The target was peptide methionine sulfoxide reductase MsrB.

Target sequence: MSDETASKVQKSDQEWREQLTPEQYQVTRCGGTERAFTGPYWDNKKPGRYYCIGCGKLLFDSETKYDSGSGWPSFWAPVEQDAVSLAEDTSYGMHRIEVRCADCEAHLGHVFNDGPQPTGLRYCMNGTALSFEERDE

Starting nanobody, numbered sequentially along the chain: QVQLQESGGGLVQAGGSLRLSCAASGTSSSLGYMGWYRQAPGKERELVAGIFIDGETIYADSVKSRFTISRDNAKNTVYLQMNSLKPEDTAVYYCAALLGVTDEDSYWGQGTQVTVSS

Computed backbone of the complex, before any changes:
Amino acid sequence: MSDETASKVQKSDQEWREQLTPEQYQVTRCGGTERAFTGPYWDNKKPGRYYCIGCGKLLFDSETKYDSGSGWPSFWAPVEQDAVSLAEDTSYGMHRIEVRCADCEAHLGHVFNDGPQPTGLRYCMNGTALSFEERDE
Amino acid sequence: QVQLQESGGGLVQAGGSLRLSCAASGTSSSLGYMGWYRQAPGKERELVAGIFIDGETIYADSVKSRFTISRDNAKNTVYLQMNSLKPEDTAVYYCAALLGVTDEDSYWGQGTQVTVSS
Repeated sequence: MSDETASKVQKSDQEWREQLTPEQYQVTRCGGTERAFTGPYWDNKKPGRYYCIGCGKLLFDSETKYDSGSGWPSFWAPVEQDAVSLAEDTSYGMHRIEVRCADCEAHLGHVFNDGPQPTGLRYCMNGTALSFEERDE
Repeated sequence: QVQLQESGGGLVQAGGSLRLSCAASGTSSSLGYMGWYRQAPGKERELVAGIFIDGETIYADSVKSRFTISRDNAKNTVYLQMNSLKPEDTAVYYCAALLGVTDEDSYWGQGTQVTVSS
């Protein structure tokens, strides 16, 4: 039986509460989901890169972002597979696959099989869990 | 599971009006969000209007003064009143819903054609 590897970024709950807004903390550390259409980036079409709000890890690039119509920013792939980690989530009577930041284990959102080619995946992320850096033209 | 059925589309002259309806079935719960989206040939699907179970609404800027979304929670039905229609409003209009406002699974109707002639 192999031991689980600790994440690269570890902070106390108090340290996270001091760094994060209440909304960011509720999403990233408590597993919350922002209300559809109320968070940032669901309608952002600017080219750029998306980082974990907690630890600053690069997670997604606008090149994989698409309009899913769901009210959350959606991507068909992360920048690389090990940027995120996946876990089963059976909360609320649902069976979903949770997506976490690989470095700080921030809850980011869920991944679904209803996405576009080439992956067929929809990484449905809470915009509150992300920061965006617009790319220079 | 949740099934959405649009109605009310058709052909109308510019400046005219149409009212779209979308009825949800397959659930006893009131839906947390219902909305209208449209897709014209060669364009991406775009949000037109949405309404939450608490009555809050959102609108695309292009329709804000001309379209009105409303819902009847007892019937699980959403309506889109479209006034002052323009040829650029021509599209297939889709109804979409979320069971809860934080439920990332979405449900979609088959779409209804709206054609606005000049």

No experiments were involved: all structures and effects on binding were computational predictions.

## Trial 1: Thr102→Ile

Thr102→Ile, in the binder's CDR3, was predicted to be deleterious. The threonine had rested against target Thr33, and the variant could not be placed confidently. Isoleucine keeps the branching but is larger and lacks the hydroxyl, so either size or polarity may have mattered. The starting design remained the current lead.

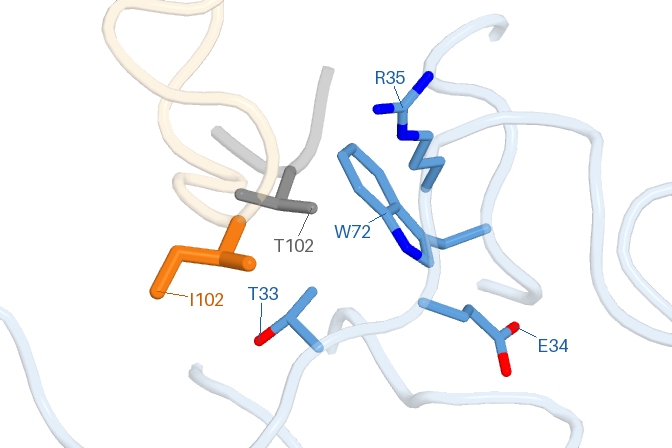
Thr102→Ile near target Thr33, Glu34, Arg35 and Trp72, with the old side chain gray, the new one orange and target residues blue. These views use one predicted model apiece and draw its polar contacts as dashes; some don't hold up in repeat predictions, and the text doesn't count them.

## Trial 2: Tyr33→Ile

The CDR1 mutation Tyr33→Ile was predicted to be strongly deleterious and was dropped. Binder Tyr33 had packed against target Phe37, whereas the variant had no reliable binding mode. A short, branched side chain probably could not replace the ring's reach and broad surface.

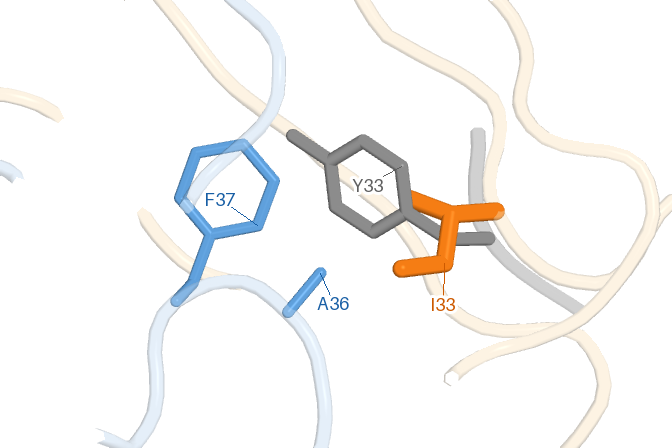
Tyr33→Ile beside target Ala36 and Phe37.

## Trial 3: Asp103→Asn, Glu104→Gly

Together, Asp103→Asn and Glu104→Gly in CDR3 were predicted to be deleterious. Binder Asp103 had touched target Met94. Glu104 had filled a pocket lined by target Thr33, Trp72, His110, Phe112 and Cys124, with a salt bridge to Arg96 and hydrogen bonds to His110 and, through backbone, Arg122. Glycine would leave that pocket empty, a plausible but unisolated cause of the uncertain pose. Neither mutation was kept.

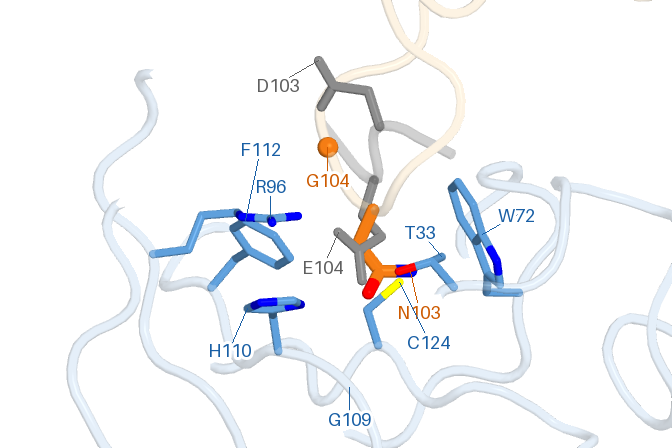
Glu104→Gly and Asp103→Asn among target Thr33, Trp72, Arg96, His110, Phe112 and Cys124.

## Trial 4: Tyr33→Asp, Phe52→Leu, Asp103→Asn

Combining Tyr33→Asp, Phe52→Leu and Asp103→Asn was predicted to be highly deleterious. Binder Tyr33 and the CDR2 residue Phe52 had both lain against target Phe37, with Phe52 also covering Arg35. Removing both rings may explain why no dependable pose emerged, although Asn103 could have contributed. The set was discarded.

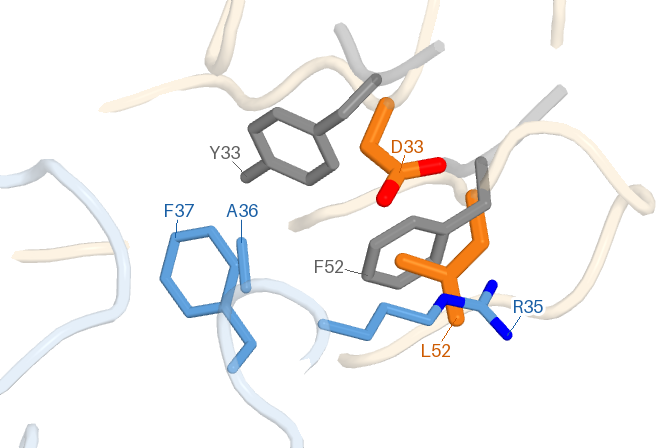
Phe52→Leu and Tyr33→Asp, overlaid on the earlier design's pose, near target Arg35, Ala36 and Phe37.

## Trial 5: Phe52→Tyr, Glu104→Arg

Phe52→Tyr with Glu104→Arg was predicted to be strongly deleterious and was rejected. The variant's placement was unresolved. Arginine would put a long, positive side chain where glutamate had paired with target Arg96, while tyrosine would add a hydroxyl near target Arg35 and Phe37. Either could have been responsible.

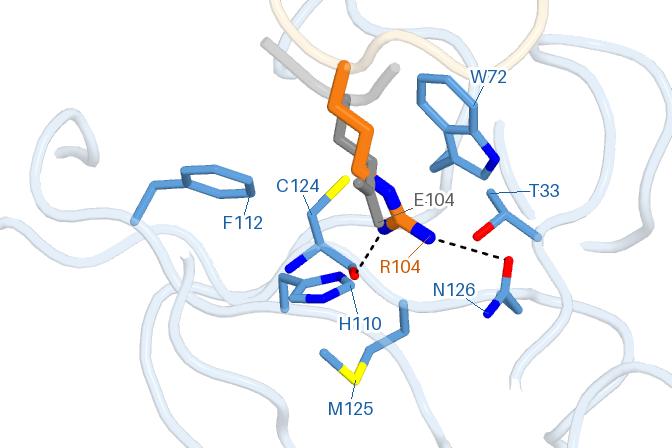
Glu104→Arg among target Thr33, Trp72, His110, Phe112, Cys124 and Asn126.

## Trial 6: Glu56→Leu, Asp105→Glu

The pair Glu56→Leu and Asp105→Glu was predicted to be deleterious, leaving the current lead unchanged. In CDR2, Glu56 had formed a salt bridge with target Arg35, which leucine cannot do. In CDR3, Asp105 had leaned on target Phe112, and glutamate would extend its charge farther out. The model was too uncertain to separate these effects.

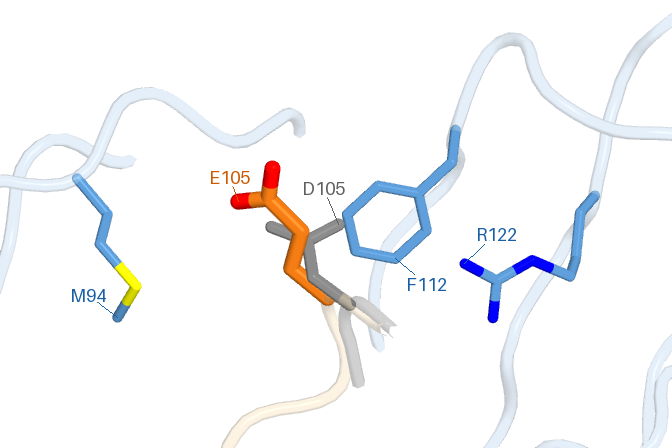
Asp105→Glu near target Met94, Phe112 and Arg122.

## Trial 7: Phe52→Asp

On its own, Phe52→Asp was predicted to be severely deleterious and was set aside. No convincing complex was obtained, even though an acid might seem to suit target Arg35. The ring's packing against Arg35 and Phe37 was apparently worth more than a complementary charge.

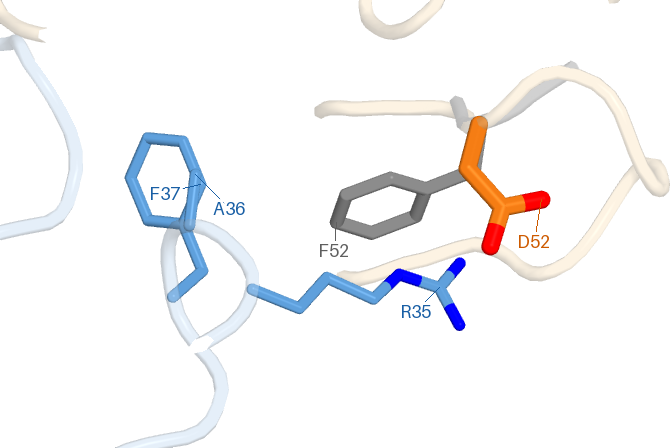
Phe52→Asp, superimposed on the earlier design's pose, beside target Arg35, Ala36 and Phe37.

## Trial 8: Ile58→Thr

Ile58→Thr, in CDR2, was predicted to be strongly deleterious and was not retained. The isoleucine had made nonpolar contact with target Phe37, and the variant lacked a trustworthy pose. Threonine is similarly branched but smaller and polar, suggesting that this position needed enough hydrocarbon to cover the ring.

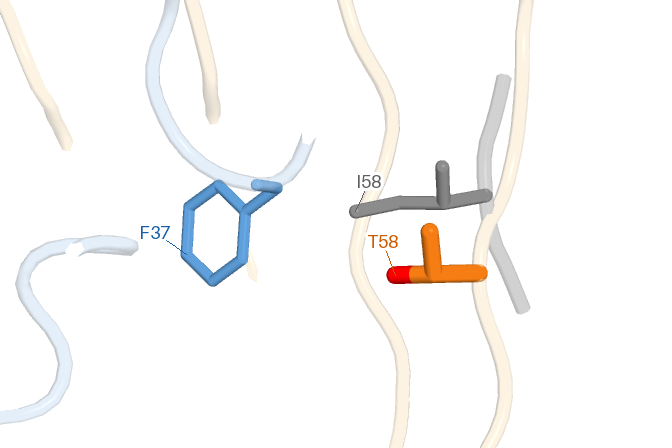
Ile58→Thr next to target Phe37.

## Trial 9: Asp54→Asn, Leu98→Met

Asp54→Asn in CDR2 plus Leu98→Met in CDR3 was predicted to be markedly deleterious. Asparagine removed the charge that had paired with target Arg35, and flexible methionine replaced a leucine seated against target Trp72. With the pose in doubt, neither could be singled out, and both were dropped.

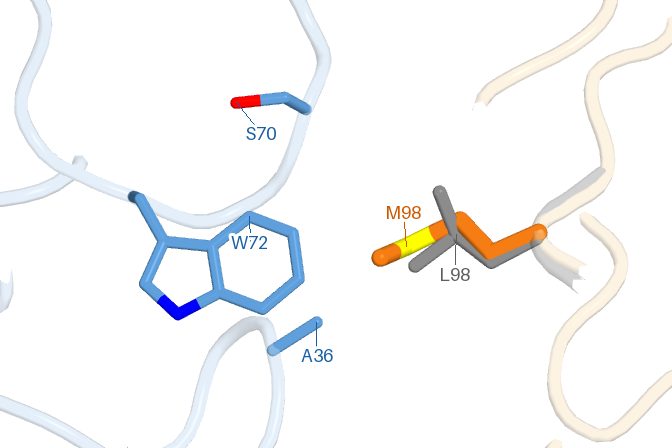
Leu98→Met, laid onto the earlier design's pose, near target Ala36, Ser70 and Trp72.

## Trial 10: Glu104→Met

The single mutation Glu104→Met was predicted to be beneficial, and the variant became the current lead. Methionine gave up the salt bridge to target Arg96 and the contacts with His110. It preserved the packing against Thr33, Trp72, Phe112 and Cys124 and the backbone hydrogen bond to Arg122, while newly reaching Gly109, Met125 and Asn126.

A flexible, uncharged side chain probably suited this aromatic-lined pocket and avoided the cost of burying a carboxylate. That would be consistent with MsrB acting on oxidized methionine.

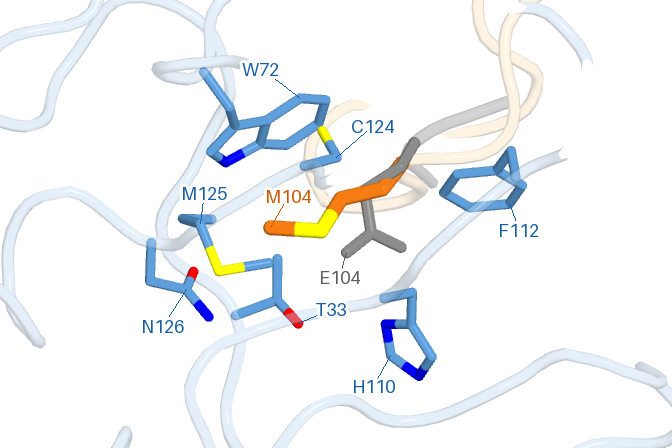
Glu104→Met among target Thr33, Trp72, Phe112, Cys124, Met125 and Asn126.

## Trial 11: Ile58→Leu, Val101→Glu

Introduced together, Ile58→Leu and Val101→Glu were predicted to be beneficial, and both entered the current lead. Leu58 maintained the contact with target Phe37. In CDR3, Glu101 kept valine's packing against target Arg35 and its main-chain hydrogen bond with Ala36, and added a salt bridge to Arg35.

That charge pair may have helped, but its effect was not separated from the leucine's. The gain came despite binder Phe52 losing contact with target Phe37 and binder Ser106 losing a hydrogen bond to target Arg122.

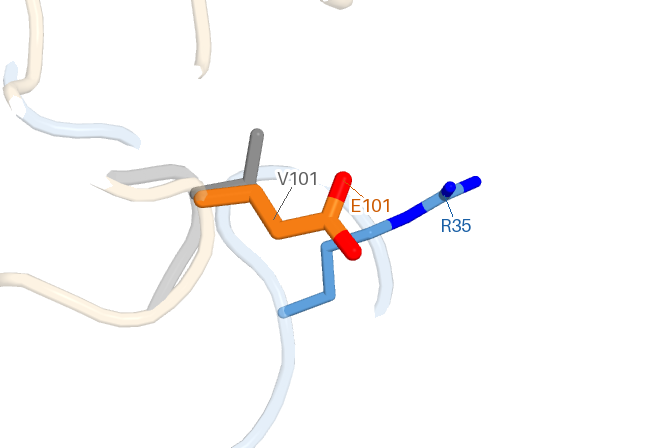
Val101→Glu beside target Arg35.

## Trial 12: Asp54→Glu, Glu101→Phe, Thr102→Ser

The combination of Asp54→Glu, Glu101→Phe and Thr102→Ser was predicted to be strongly deleterious and was discarded. Binder Asp54 had only grazed target Arg35 in the current lead. Phe101 replaced a salt-bridging acid with a bulky ring, and Ser102 removed a methyl group near target Thr33. These CDR3 changes seemed the likelier causes, but no reliable pose was available to check.

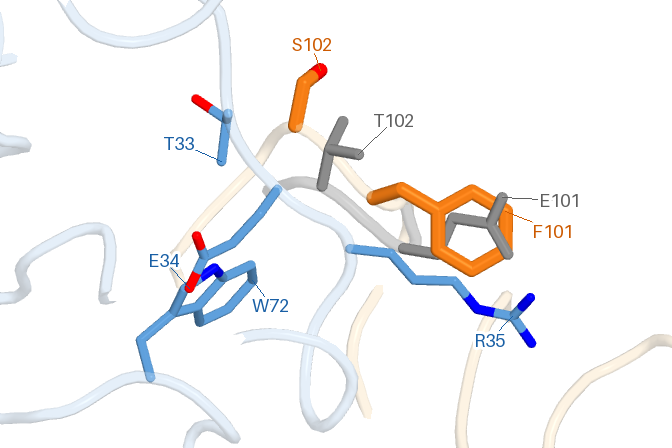
Glu101→Phe and Thr102→Ser near target Thr33, Glu34, Arg35 and Trp72.

## Trial 13: Phe52→Tyr, Met104→Tyr

Phe52→Tyr and Met104→Tyr were jointly predicted to be highly deleterious, so neither was kept. Tyr52 stayed against target Arg35 and gained a hydrogen bond to the Ala36 backbone. Tyr104 occupied the pocket, touching target His110 and hydrogen bonding to Asn126, but lost the Gly109 and Met125 contacts and the backbone bond to Arg122.

Binder Glu101 also lost its main-chain bond with target Ala36. The new hydroxyl bonds may have come at the price of shifting CDR3.

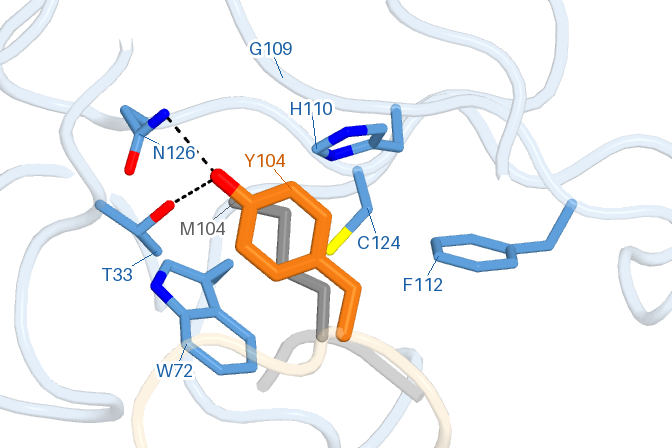
Met104→Tyr among target Thr33, Trp72, Gly109, His110, Phe112 and Asn126.

## Trial 14: Glu101→Arg

Reversing the charge with Glu101→Arg was predicted to be strongly deleterious. The main-chain bond with target Ala36 survived, but the salt bridge to Arg35 gave way to closely spaced positive charges, making repulsion the likely cause.

Binder Phe52 shifted from target Arg35 to Phe37, binder Thr102 gained contact with Arg35, and a salt bridge between binder Glu44 and target Lys45 disappeared. The current lead kept Glu101.

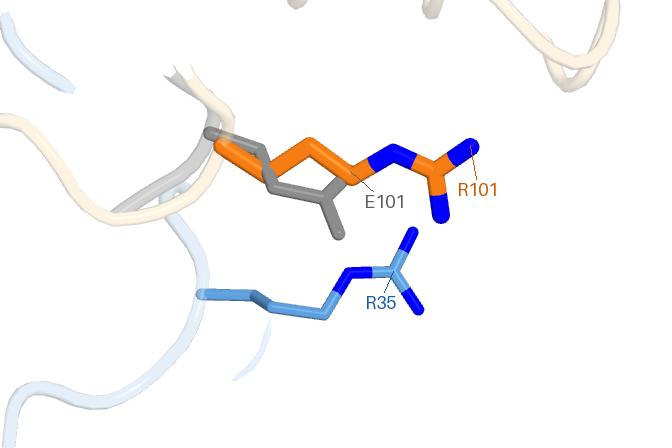
Glu101→Arg beside target Arg35.

## Trial 15: Glu56→Tyr, Met104→Leu

Glu56→Tyr with Met104→Leu was predicted to be severely deleterious and was rejected. Tyrosine removed a salt bridge to target Arg35, and branched leucine may have fitted the Trp72 pocket less well than slender methionine. The binding mode was uncertain, leaving each mutation's share unknown.

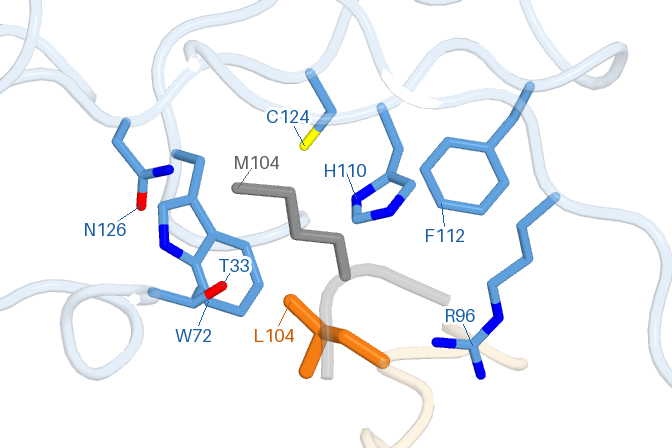
Met104→Leu, overlaid on the earlier design's pose, among target Thr33, Trp72, His110, Phe112 and Cys124.

## Trial 16: Glu101→Ser, Asp105→Ser, Ser106→Ile

The CDR3 mutations Glu101→Ser, Asp105→Ser and Ser106→Ile were collectively predicted to be beneficial, and all passed into the current lead. Ser101 lost the side-chain contacts with target Arg35 but held the main-chain bond with Ala36. Ser105 only brushed target Phe112 and Arg122, and binder Glu44 lost its salt bridge to target Lys45.

Ile106 settled against target Gly69 and Ser70, where serine had made little contact. This packing may have outweighed the losses, though it was not tested alone. An acid at position 101 appeared dispensable.

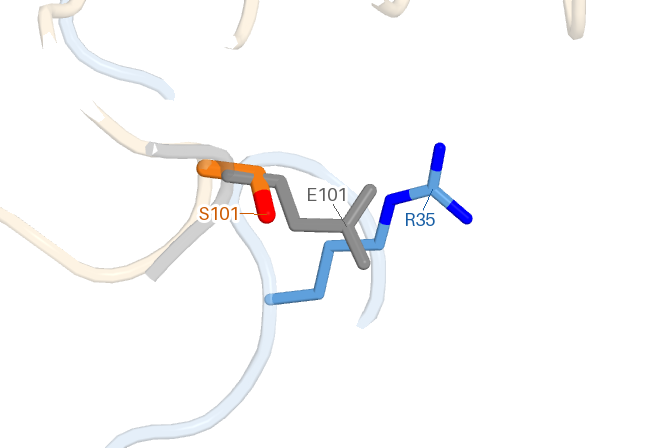
Glu101→Ser beside target Arg35.

## Trial 17: Glu56→Asp, Ser101→Val

Glu56→Asp together with Ser101→Val was predicted to be neutral, and the current lead stood. The shorter Asp56 lost the salt bridge to target Arg35 and made no persistent contact. Val101 restored packing against Arg35 while keeping the Ala36 bond. The effects may have cancelled, or both may have been small.

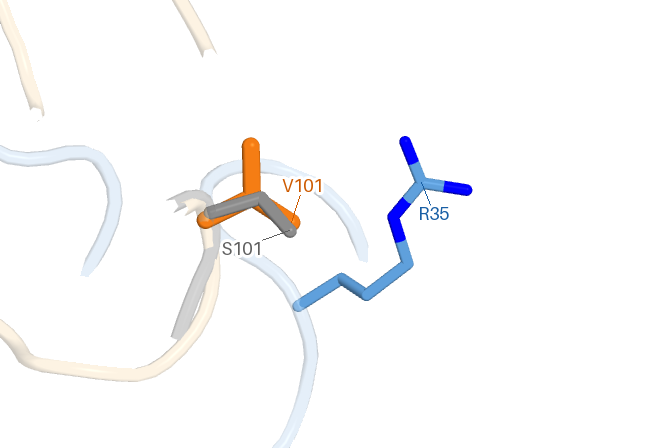
Ser101→Val beside target Arg35.

## Trial 18: Asp54→Glu, Asp103→Val

Paired, Asp54→Glu and Asp103→Val were predicted to be beneficial and were carried forward. Asp54 had again been salt-bridged to target Arg35 in the current lead, whereas Glu54 scarcely reached it. Asp103 had only skimmed target Trp72, Arg96 and Phe112, while Val103 packed against Met94. Trading a poorly engaged charge for a hydrophobic contact was a plausible, though unisolated, source of the gain.

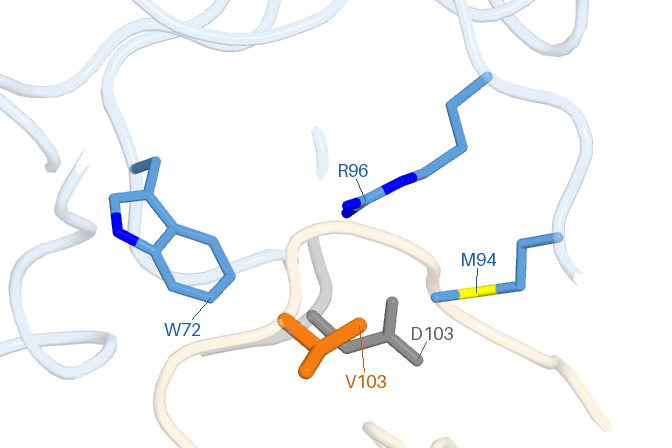
Asp103→Val near target Trp72, Met94 and Arg96.

## Final design

The design from trial 18 was the best overall, with a confidently modelled interface and far better predicted binding than the start. It carried Asp54→Glu, Ile58→Leu, Val101→Ser, Asp103→Val, Glu104→Met, Asp105→Ser and Ser106→Ile.

Final sequence: QVQLQESGGGLVQAGGSLRLSCAASGTSSSLGYMGWYRQAPGKERELVAGIFIEGETLYADSVKSRFTISRDNAKNTVYLQMNSLKPEDTAVYYCAALLGSTVMSIYWGQGTQVTVSS

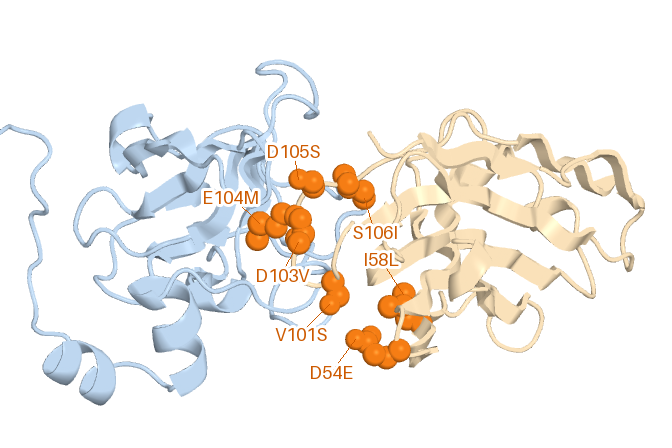
The final complex, with the target pale blue, the binder pale orange and side chains that differ from the start as orange spheres.

## What the predictions favored

The predictions favored methionine at binder position 104, filling the target pocket around Trp72, Phe112 and Cys124. This was the only gain traced to a single mutation. Glycine, arginine, tyrosine and leucine there all fared worse, though always alongside another change. Around the pocket, the best design placed binder Leu98 on target Trp72, Thr102 on Thr33 and Arg35, Val103 on Met94, and Ile106 on Ser70. Framework Tyr37 and Trp108, never varied, rested on target Gly69.

Along target Arg35 to Phe37, the models preferred aromatic Tyr33 and Phe52 and a hydrophobic leucine or isoleucine at binder position 58. Position 101 accepted serine, valine or glutamate, each keeping the main-chain bond with target Ala36. Binder Glu56 supplied a salt bridge to Arg35, although individual salt bridges to that residue could be lost without a net penalty.

The predictions argued against replacing the rings at binder positions 33 and 52 with smaller side chains, putting a small polar residue at 58, swapping Thr102 for isoleucine, or placing a positive charge at 101, next to target Arg35.